# Side-chain substitutions in a minibinder against ribonuclease VapC

The target was ribonuclease VapC from a Chloroflexota bacterium: MLFVDTGALFALMVRDDANHPDAVRAEAEVRNRGEQVWTIDPVLTELWLLLRREIGVIRSDVLVAGVLDRGVRREALEDQDFTRAWQLGRQWADQNFSLTDRQAFAVLERTRRQRAWSYDNDFAVIRLGPGRDRALDLVR

The starting design was a 67-residue minibinder: RDVDPGRRALKEAADLLEEIYEAGIPPDLRADFDALYRMVVPNRPTVGTPEFNRRLAALRAAWERSR

Here is the predicted structure of the unmutated complex.
Amino acid sequence: MLFVDTGALFALMVRDDANHPDAVRAEAEVRNRGEQVWTIDPVLTELWLLLRREIGVIRSDVLVAGVLDRGVRREALEDQDFTRAWQLGRQWADQNFSLTDRQAFAVLERTRRQRAWSYDNDFAVIRLGPGRDRALDLVR
Amino acid sequence: RDVDPGRRALKEAADLLEEIYEAGIPPDLRADFDALYRMVVPNRPTVGTPEFNRRLAALRAAWERSR
């Protein structure tokens, strides 16, 4: 199961993004594998806010709805994920992890999933588990 | 390269709805606006259906008269 972050979805949608060519290739490879792609609601909200700046409210609604229509699953956040996100902020105090990223890390940890589609260095830096010893398997 | 007809229809609907939204939805177009919006925003495969095409064409024509 492959997590997708805001930057990867934005790169796929926005032709001028520096990661657009890589995102188009990665999307084709993910489709050929038949791997289930998933994300969290904070990512979709963040994506909408970025898109709205570029293309307006209605077009952003349509594009974000299209992510779900193409089969990206929403993983529900649980109360413990938010509690864990606060702990991750303290544990990684010298990193500038966004609250969105910390929530994603909490869900990845809880679900024991390790595959992530992201161009953000935070996803390369994070280590999951009680021993902080599990790196993510990144798609780029 | 040719665009998938469903993708083109979706883009046309989104562009029209955005234009109306930015100008301010006329009260007499509100119901038609909402009907088309519900066909393109919910995660459903309704784009490109005969009903979708009829609603898109009708809203466009009414908007052009209202504008």

The site on the target ran from Glu54 to Asp69 and was helical apart from Gly56. It mixed hydrophobic residues (Ile55, Val57, Ile58, Val62, Leu63) with charged ones (Arg59, Asp61, Asp69), and the target's Val14–Asp17 loop lay alongside. The binder approached with its first two helices and adjoining loops. All structures and binding changes here were computational predictions, not experimental observations.

Each mutant was made from the running best, initially the starting design, and compared with it.

## The two helices and the loop after them

The first mutant, Arg44Met, was predicted to bind more weakly than the running best. The binder's Arg44, in the loop after helix 2, only grazed the target's Asp69, and methionine did the same. The contacts did not explain the drop, though a nonpolar side chain may have suited this acidic spot poorly.

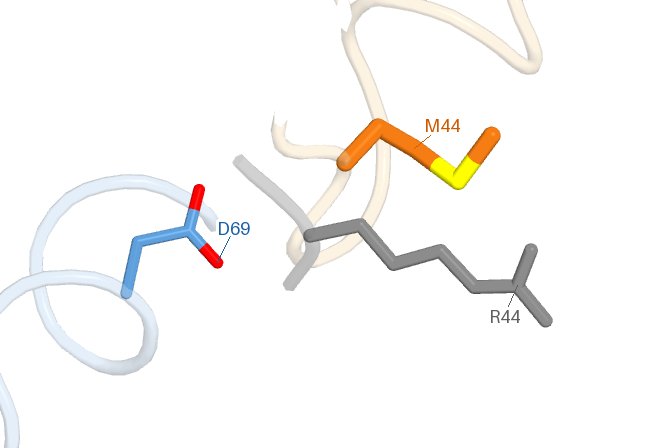
Arg44Met near the target's Asp69, with the old side chain in gray, the new one in orange and target residues in blue. The close-ups each come from a single predicted structure, whose polar contacts are dashed; the discussion ignores those that don't recur across predictions.

Glu18Ile greatly reduced predicted target engagement. The binder's Glu18, on helix 1, had rested against the target's Gly56, Ile58 and Arg59 and hydrogen-bonded to the backbone of Val57, Ile58 and Arg59. With isoleucine, no reliable binding arrangement emerged. Its side chain cannot form hydrogen bonds, so the substitution probably removed an anchor.

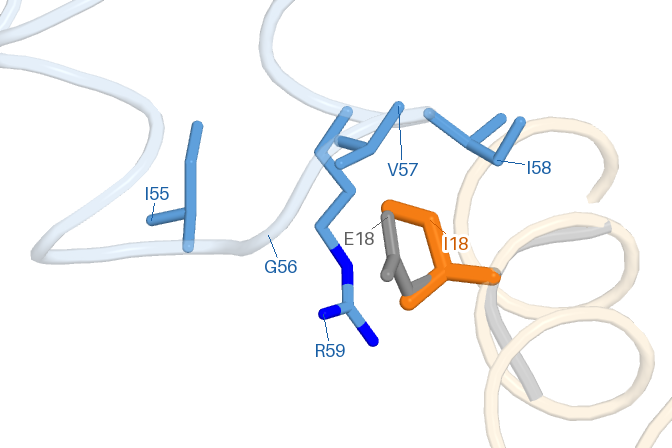
Glu18Ile laid onto the earlier design's pose, beside target residues Ile55 to Arg59.

The Glu18Leu mutant probably bound worse, according to the model. The binder sat differently, with Leu18 against the target's Asp61 and Val62 and the side-chain hydrogen bonds gone. Two hydrophobic replacements now suggested that this stretch of target backbone needed a polar partner.

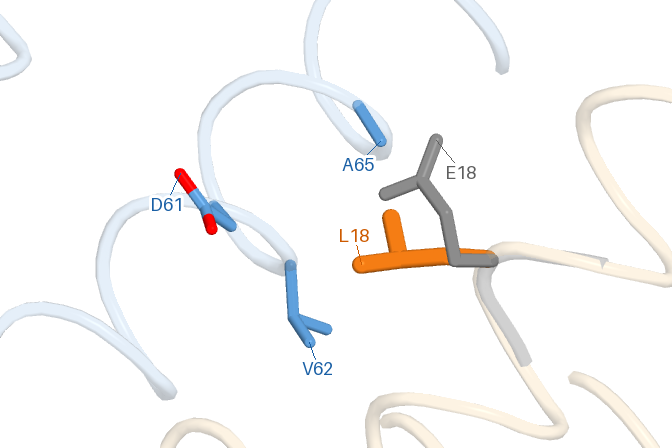
Glu18Leu with the old binder laid onto the new pose, near the target's Asp61, Val62 and Ala65.

With Tyr37Lys installed, the design was expected to be an inferior binder. The binder's Tyr37, on helix 2, had leaned on the target's Ile58 and hydrogen-bonded to Asp61. Lysine kept the Ile58 contact but lost the bond, and formed no salt bridge despite its complementary charge. The rigid tyrosine ring presumably held its hydroxyl where a flexible chain would not stay.

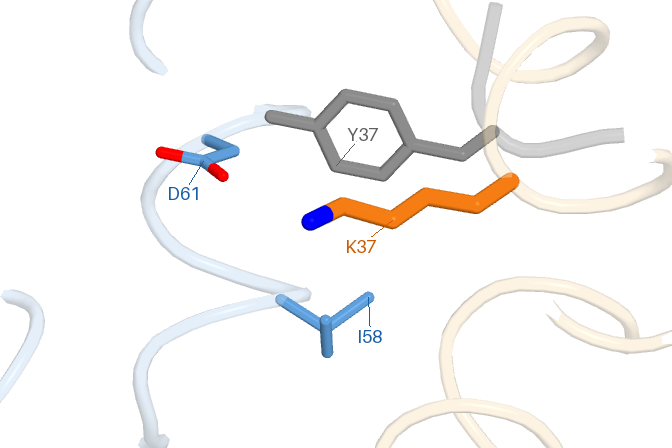
Tyr37Lys beside the target's Ile58 and Asp61.

Next came Leu17Phe, which was computed to bind far more weakly. The binder's Leu17, on helix 1, had nestled against the target's Ile58, whereas the mutant could not be placed on the target with any certainty. A plausible reading was that the ring did not fit the space leucine had occupied.

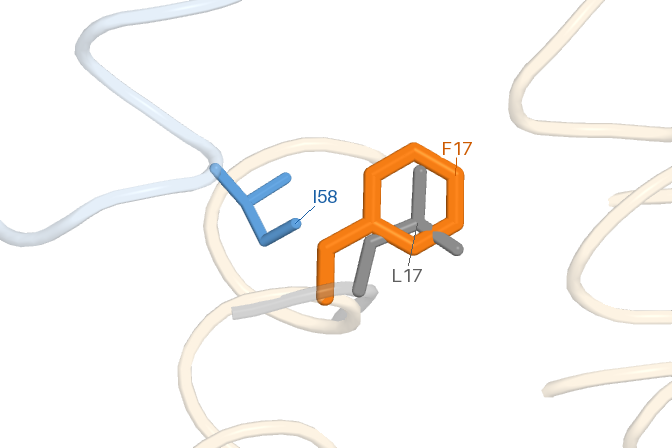
Leu17Phe laid onto the earlier design's pose, next to the target's Ile58.

Glu18Gln improved predicted engagement and became the running best. The binder's Gln18 kept glutamate's contacts with the target's Gly56, Ile58 and Arg59, along with the hydrogen bonds to the backbone of Val57, Ile58 and Arg59. The contacts alone therefore did not explain the gain. Glutamine has the same reach and stays polar, unlike isoleucine or leucine, and its neutral amide may have been cheaper to bury than a carboxylate.

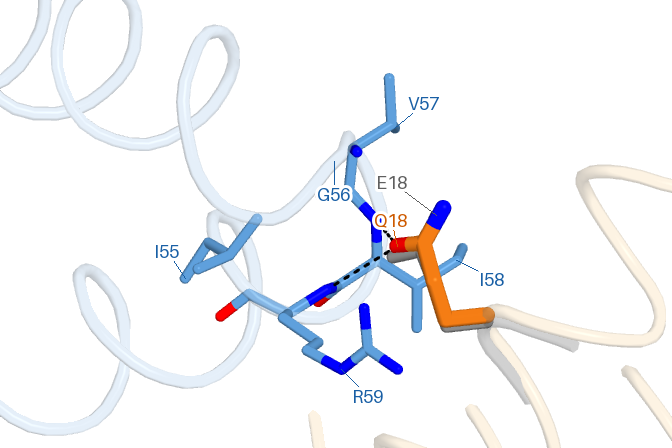
Glu18Gln against target residues Ile55 to Arg59.

The Tyr37Trp mutant was predicted to bind much worse. Tryptophan still touched the target's Ile58, but the hydrogen bond to Asp61 disappeared and the binder shifted. The binder's Asn43 lost its packing against the target's Asp69, while its Arg44 gained a salt bridge to Asp69 and a hydrogen bond to the target's Val62 backbone. Those gains evidently did not compensate. As with lysine, losing the Asp61 bond probably mattered, with extra bulk adding to the cost here.

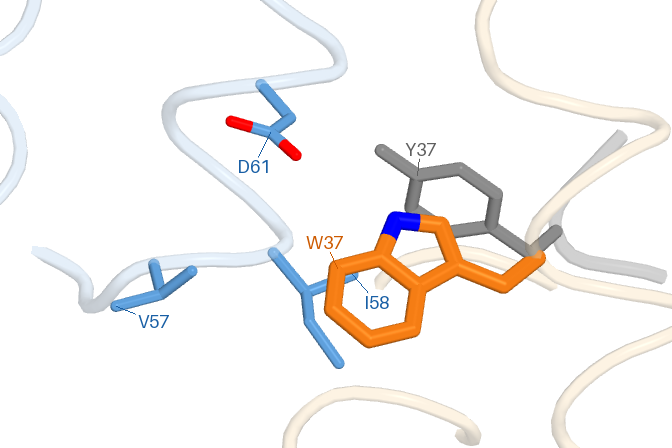
Tyr37Trp near the target's Val57, Ile58 and Asp61.

## The N-terminal loop and helix 1

With Asp2Phe installed, the model gave an inferior binder. The binder's Asp2, in the N-terminal loop, had formed a salt bridge with the target's Arg15. Phenylalanine lay against the target's Val14, Glu54 and Ile55 instead. The added packing apparently was worth less than the charge pair it replaced.

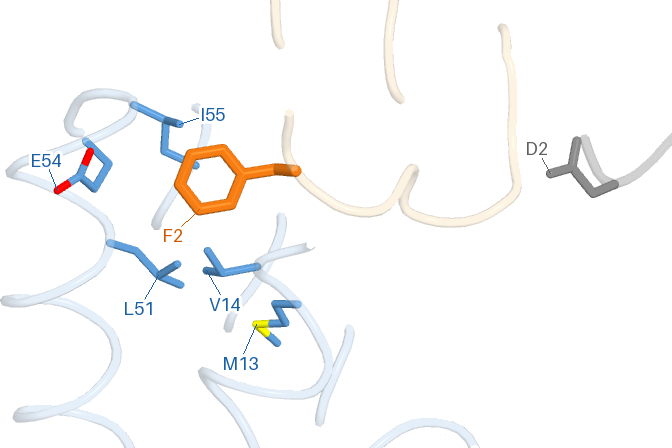
Asp2Phe with the old binder laid onto the new pose, near the target's Met13, Val14, Leu51, Glu54 and Ile55.

Leu17Tyr was evaluated next and was predicted to bind far more weakly. Where the binder's Leu17 had met the target's Ile58, tyrosine left the complex without a dependable geometry. This echoed phenylalanine and supported the inference that an aromatic ring fitted poorly here.

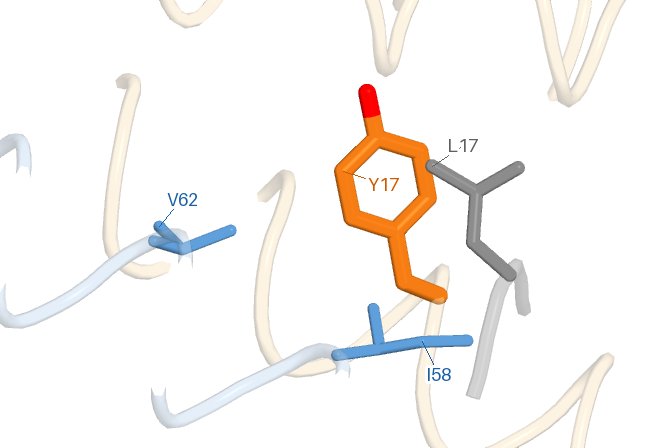
Leu17Tyr near the target's Ile58 and Val62.

The computed effect of Pro5Trp was improved engagement, so it joined Glu18Gln in the running best. The binder's Pro5 had made no lasting contact with the target, but tryptophan lay across the target's Arg59, Val62 and Leu63. The binder's Asp4 also gained a backbone-to-backbone hydrogen bond with the target's Met13, plus packing and a salt bridge with Arg15. The benefit could have come from covering a hydrophobic patch, from letting the loop settle once proline was gone, or from both.

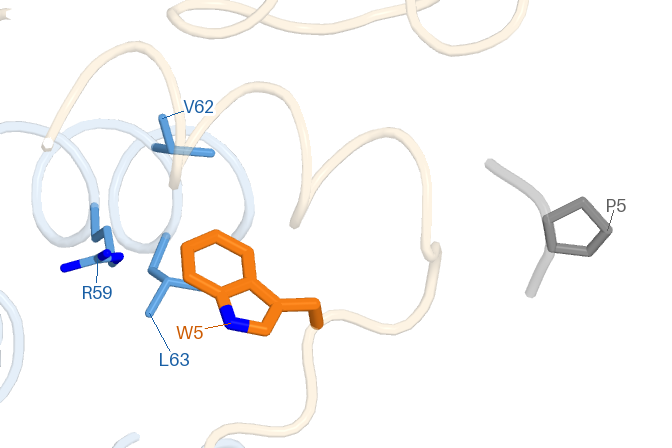
Pro5Trp with the old binder laid onto the new pose, beside the target's Arg59, Val62 and Leu63.

The Trp5Arg mutant probably bound far worse, by the same calculations. Arginine held no consistent contact with the target, and the binder's N-terminus loosened. Its Arg1 lost a salt bridge to the target's Asp16 and contact with Glu54, and its Asp2 lost a backbone hydrogen bond with the target's Arg15. The binder's Arg7 also came close to the target's like-charged Arg70. A positive side chain was likely a poor match for a hydrophobic patch bordered by the target's Arg59.

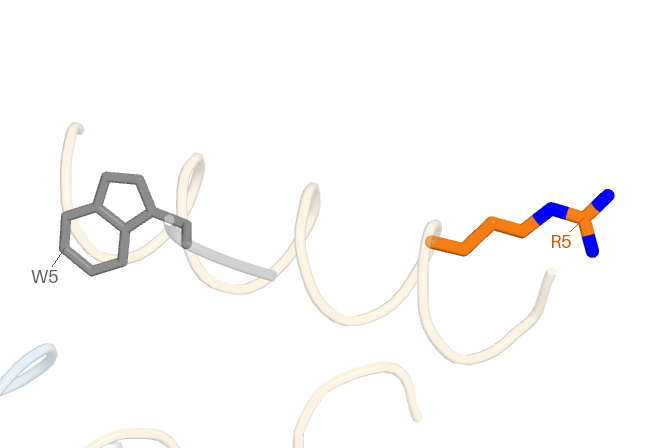
Trp5Arg with the old binder laid onto the new pose and no target residue close enough to draw.

## Around the target's Val62

With Arg44Gln installed, the design was expected to be a superior binder, and it became the running best. The binder's Arg44 had by then made a hydrogen bond through its backbone to the target's Asp69. Glutamine kept that bond, rested against Asp69 and added a hydrogen bond to the target's Val62 backbone. Taken with the earlier methionine, this suggested that a well-placed polar group mattered more here than positive charge.

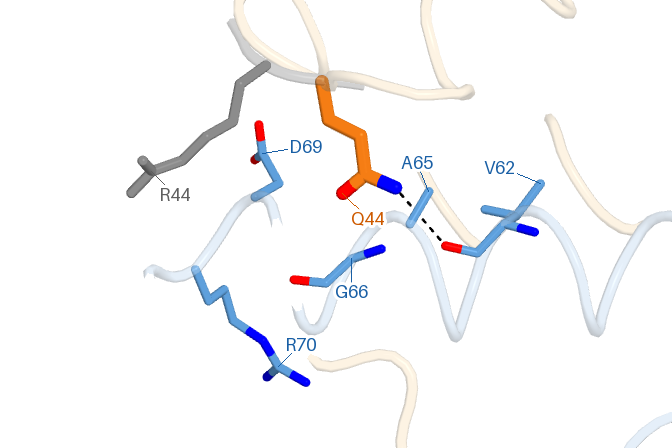
Arg44Gln among the target's Val62, Ala65, Gly66, Asp69 and Arg70.

Trp5Val was predicted to bind about as strongly as the running best, which kept tryptophan. Valine only brushed the target's Arg59 and Leu63. The binder's Val3 lost contact with the target's Leu63 and its Ala14 with Arg59, while its Asp2 gained a backbone hydrogen bond to the target's Asp16. The large ring thus seemed dispensable. Across proline, tryptophan, arginine and valine, the pattern pointed to a nonpolar residue that left the loop free to settle.

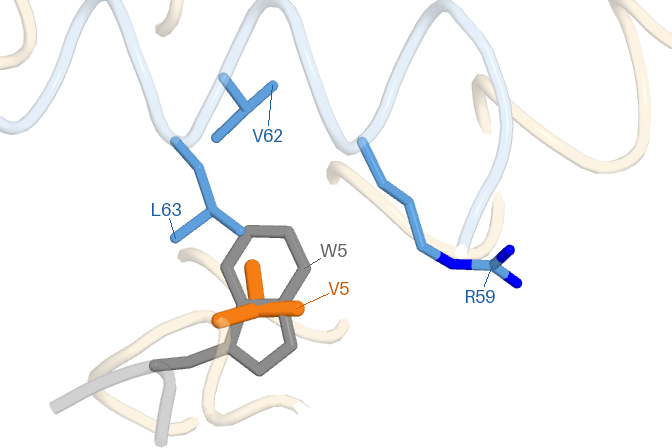
Trp5Val beside the target's Arg59, Val62 and Leu63.

Ala14Ile sharply reduced modelled engagement. Like alanine, isoleucine at this helix 1 position touched the target's Arg59 and Val62. However, the binder's Leu10 lost contact with the target's Val62, and its Asp4 lost both the backbone hydrogen bond with the target's Met13 and packing against Arg15. The branched side chain probably acted as a wedge, holding its neighbors away from the target.

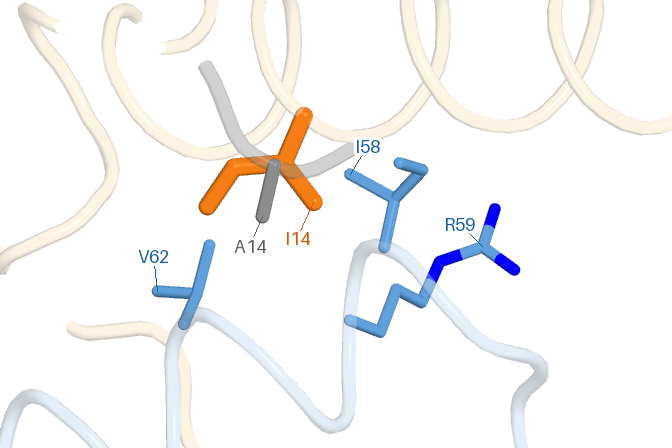
Ala14Ile against the target's Ile58, Arg59 and Val62.

## The target's Ile58 and the edges of the site

The Leu17Tyr substitution, tried again on the current running best, was once more predicted to bind much worse. This time the complex could be modelled, with tyrosine touching the target's Ile58 just as leucine had. The contacts did not account for the loss, although a poor fit for the ring remained plausible.

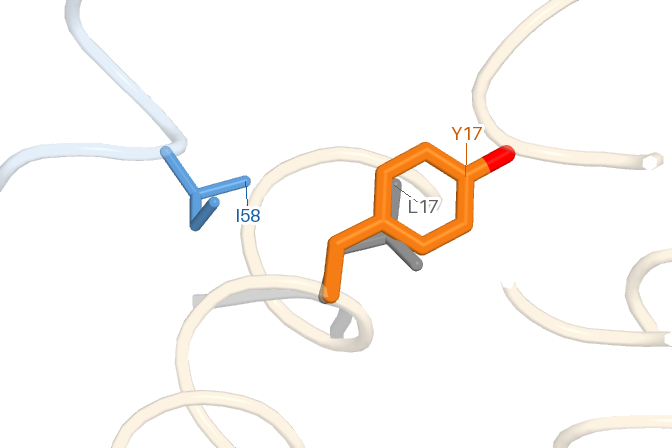
Leu17Tyr next to the target's Ile58.

With Pro42Ser installed, the design was computed to be a roughly equivalent binder, and proline stayed. The binder's Pro42, in the loop after helix 2, had only skimmed the target's Ala65, and serine made no persistent contact. The binder's Gln44 lost its backbone hydrogen bond to the target's Asp69, suggesting that neither this bond nor the proline contributed much.

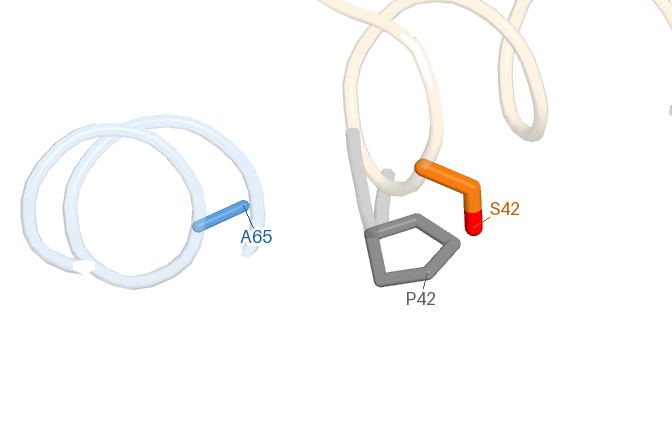
Pro42Ser near the target's Ala65.

Leu17Gly followed and was predicted to bind far more weakly. Glycine scarcely reached the target's Ile58. The binder's Phe33 picked up contact with Ile58, its Pro42 with the target's Leu68, and its Asn43 a backbone hydrogen bond to the target's Asp69. But the binder's Tyr37 lost its hydrogen bond to the target's Asp61, and its Val41 came away from Asp61 and Val62. Glycine probably left a cavity and may have weakened the helix. Together with the aromatic mutants, this implied a space closely matched to leucine.

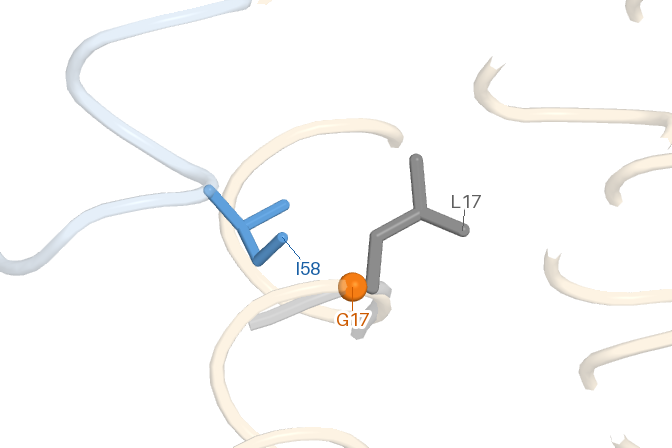
Leu17Gly next to the target's Ile58.

Arg1Leu left predicted engagement comparable to the running best and was not carried forward. The binder's Arg1 had touched the target's Phe10, Val14, Asp16 and Glu54, forming a salt bridge with Asp16. Leucine gave up that bridge and lay against the target's Val14, Glu54 and Ile55, while the binder's Val3 lost contact with Ile55. Hydrophobic packing seemed to make up for the charge pair.

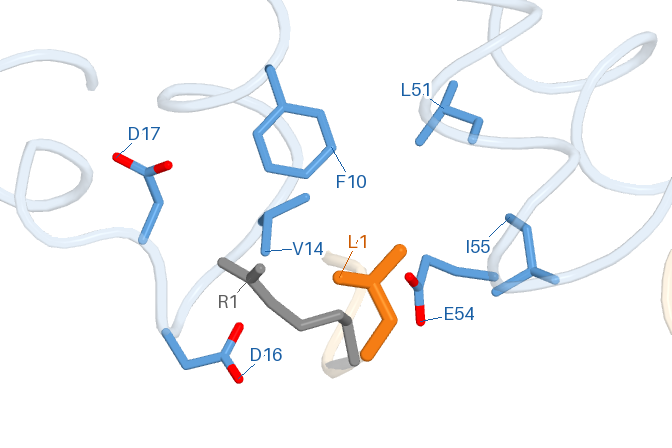
Arg1Leu among the target's Phe10, Val14, Asp16, Asp17, Leu51, Glu54 and Ile55.

## The whole interface

The best design overall was Pro5Trp/Glu18Gln/Arg44Gln: RDVDWGRRALKEAADLLQEIYEAGIPPDLRADFDALYRMVVPNQPTVGTPEFNRRLAALRAAWERSR

It was predicted to bind far better than the starting design, and its interface was modelled with confidence.

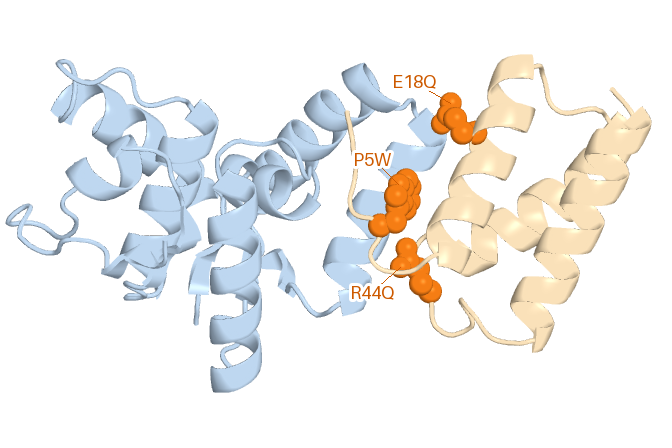
The final complex, with the target in pale blue, the binder in pale orange and the side chains that differ from the start as orange spheres.

The predictions favored a close fit around the target's Ile58, Arg59 and Val62. On the binder, that meant a small side chain at position 14, leucine at 17, a polar group at 18 (glutamine did best) to bond with the target's backbone, and tyrosine at 37 to touch the target's Ile58 while bonding to Asp61.

Farther out, they favored glutamine at binder position 44, reaching the target's Val62 backbone, and aspartate at 2, paired with the target's Arg15. Binder position 5 did well with either tryptophan or valine, and positions 1 and 42 tolerated the substitutions tried.

The predictions argued against bulk at binder position 14, aromatics or glycine at 17, hydrophobic side chains at 2, 18 or 44, arginine at 5, and replacements at 37 that gave up the hydrogen bond to the target's Asp61.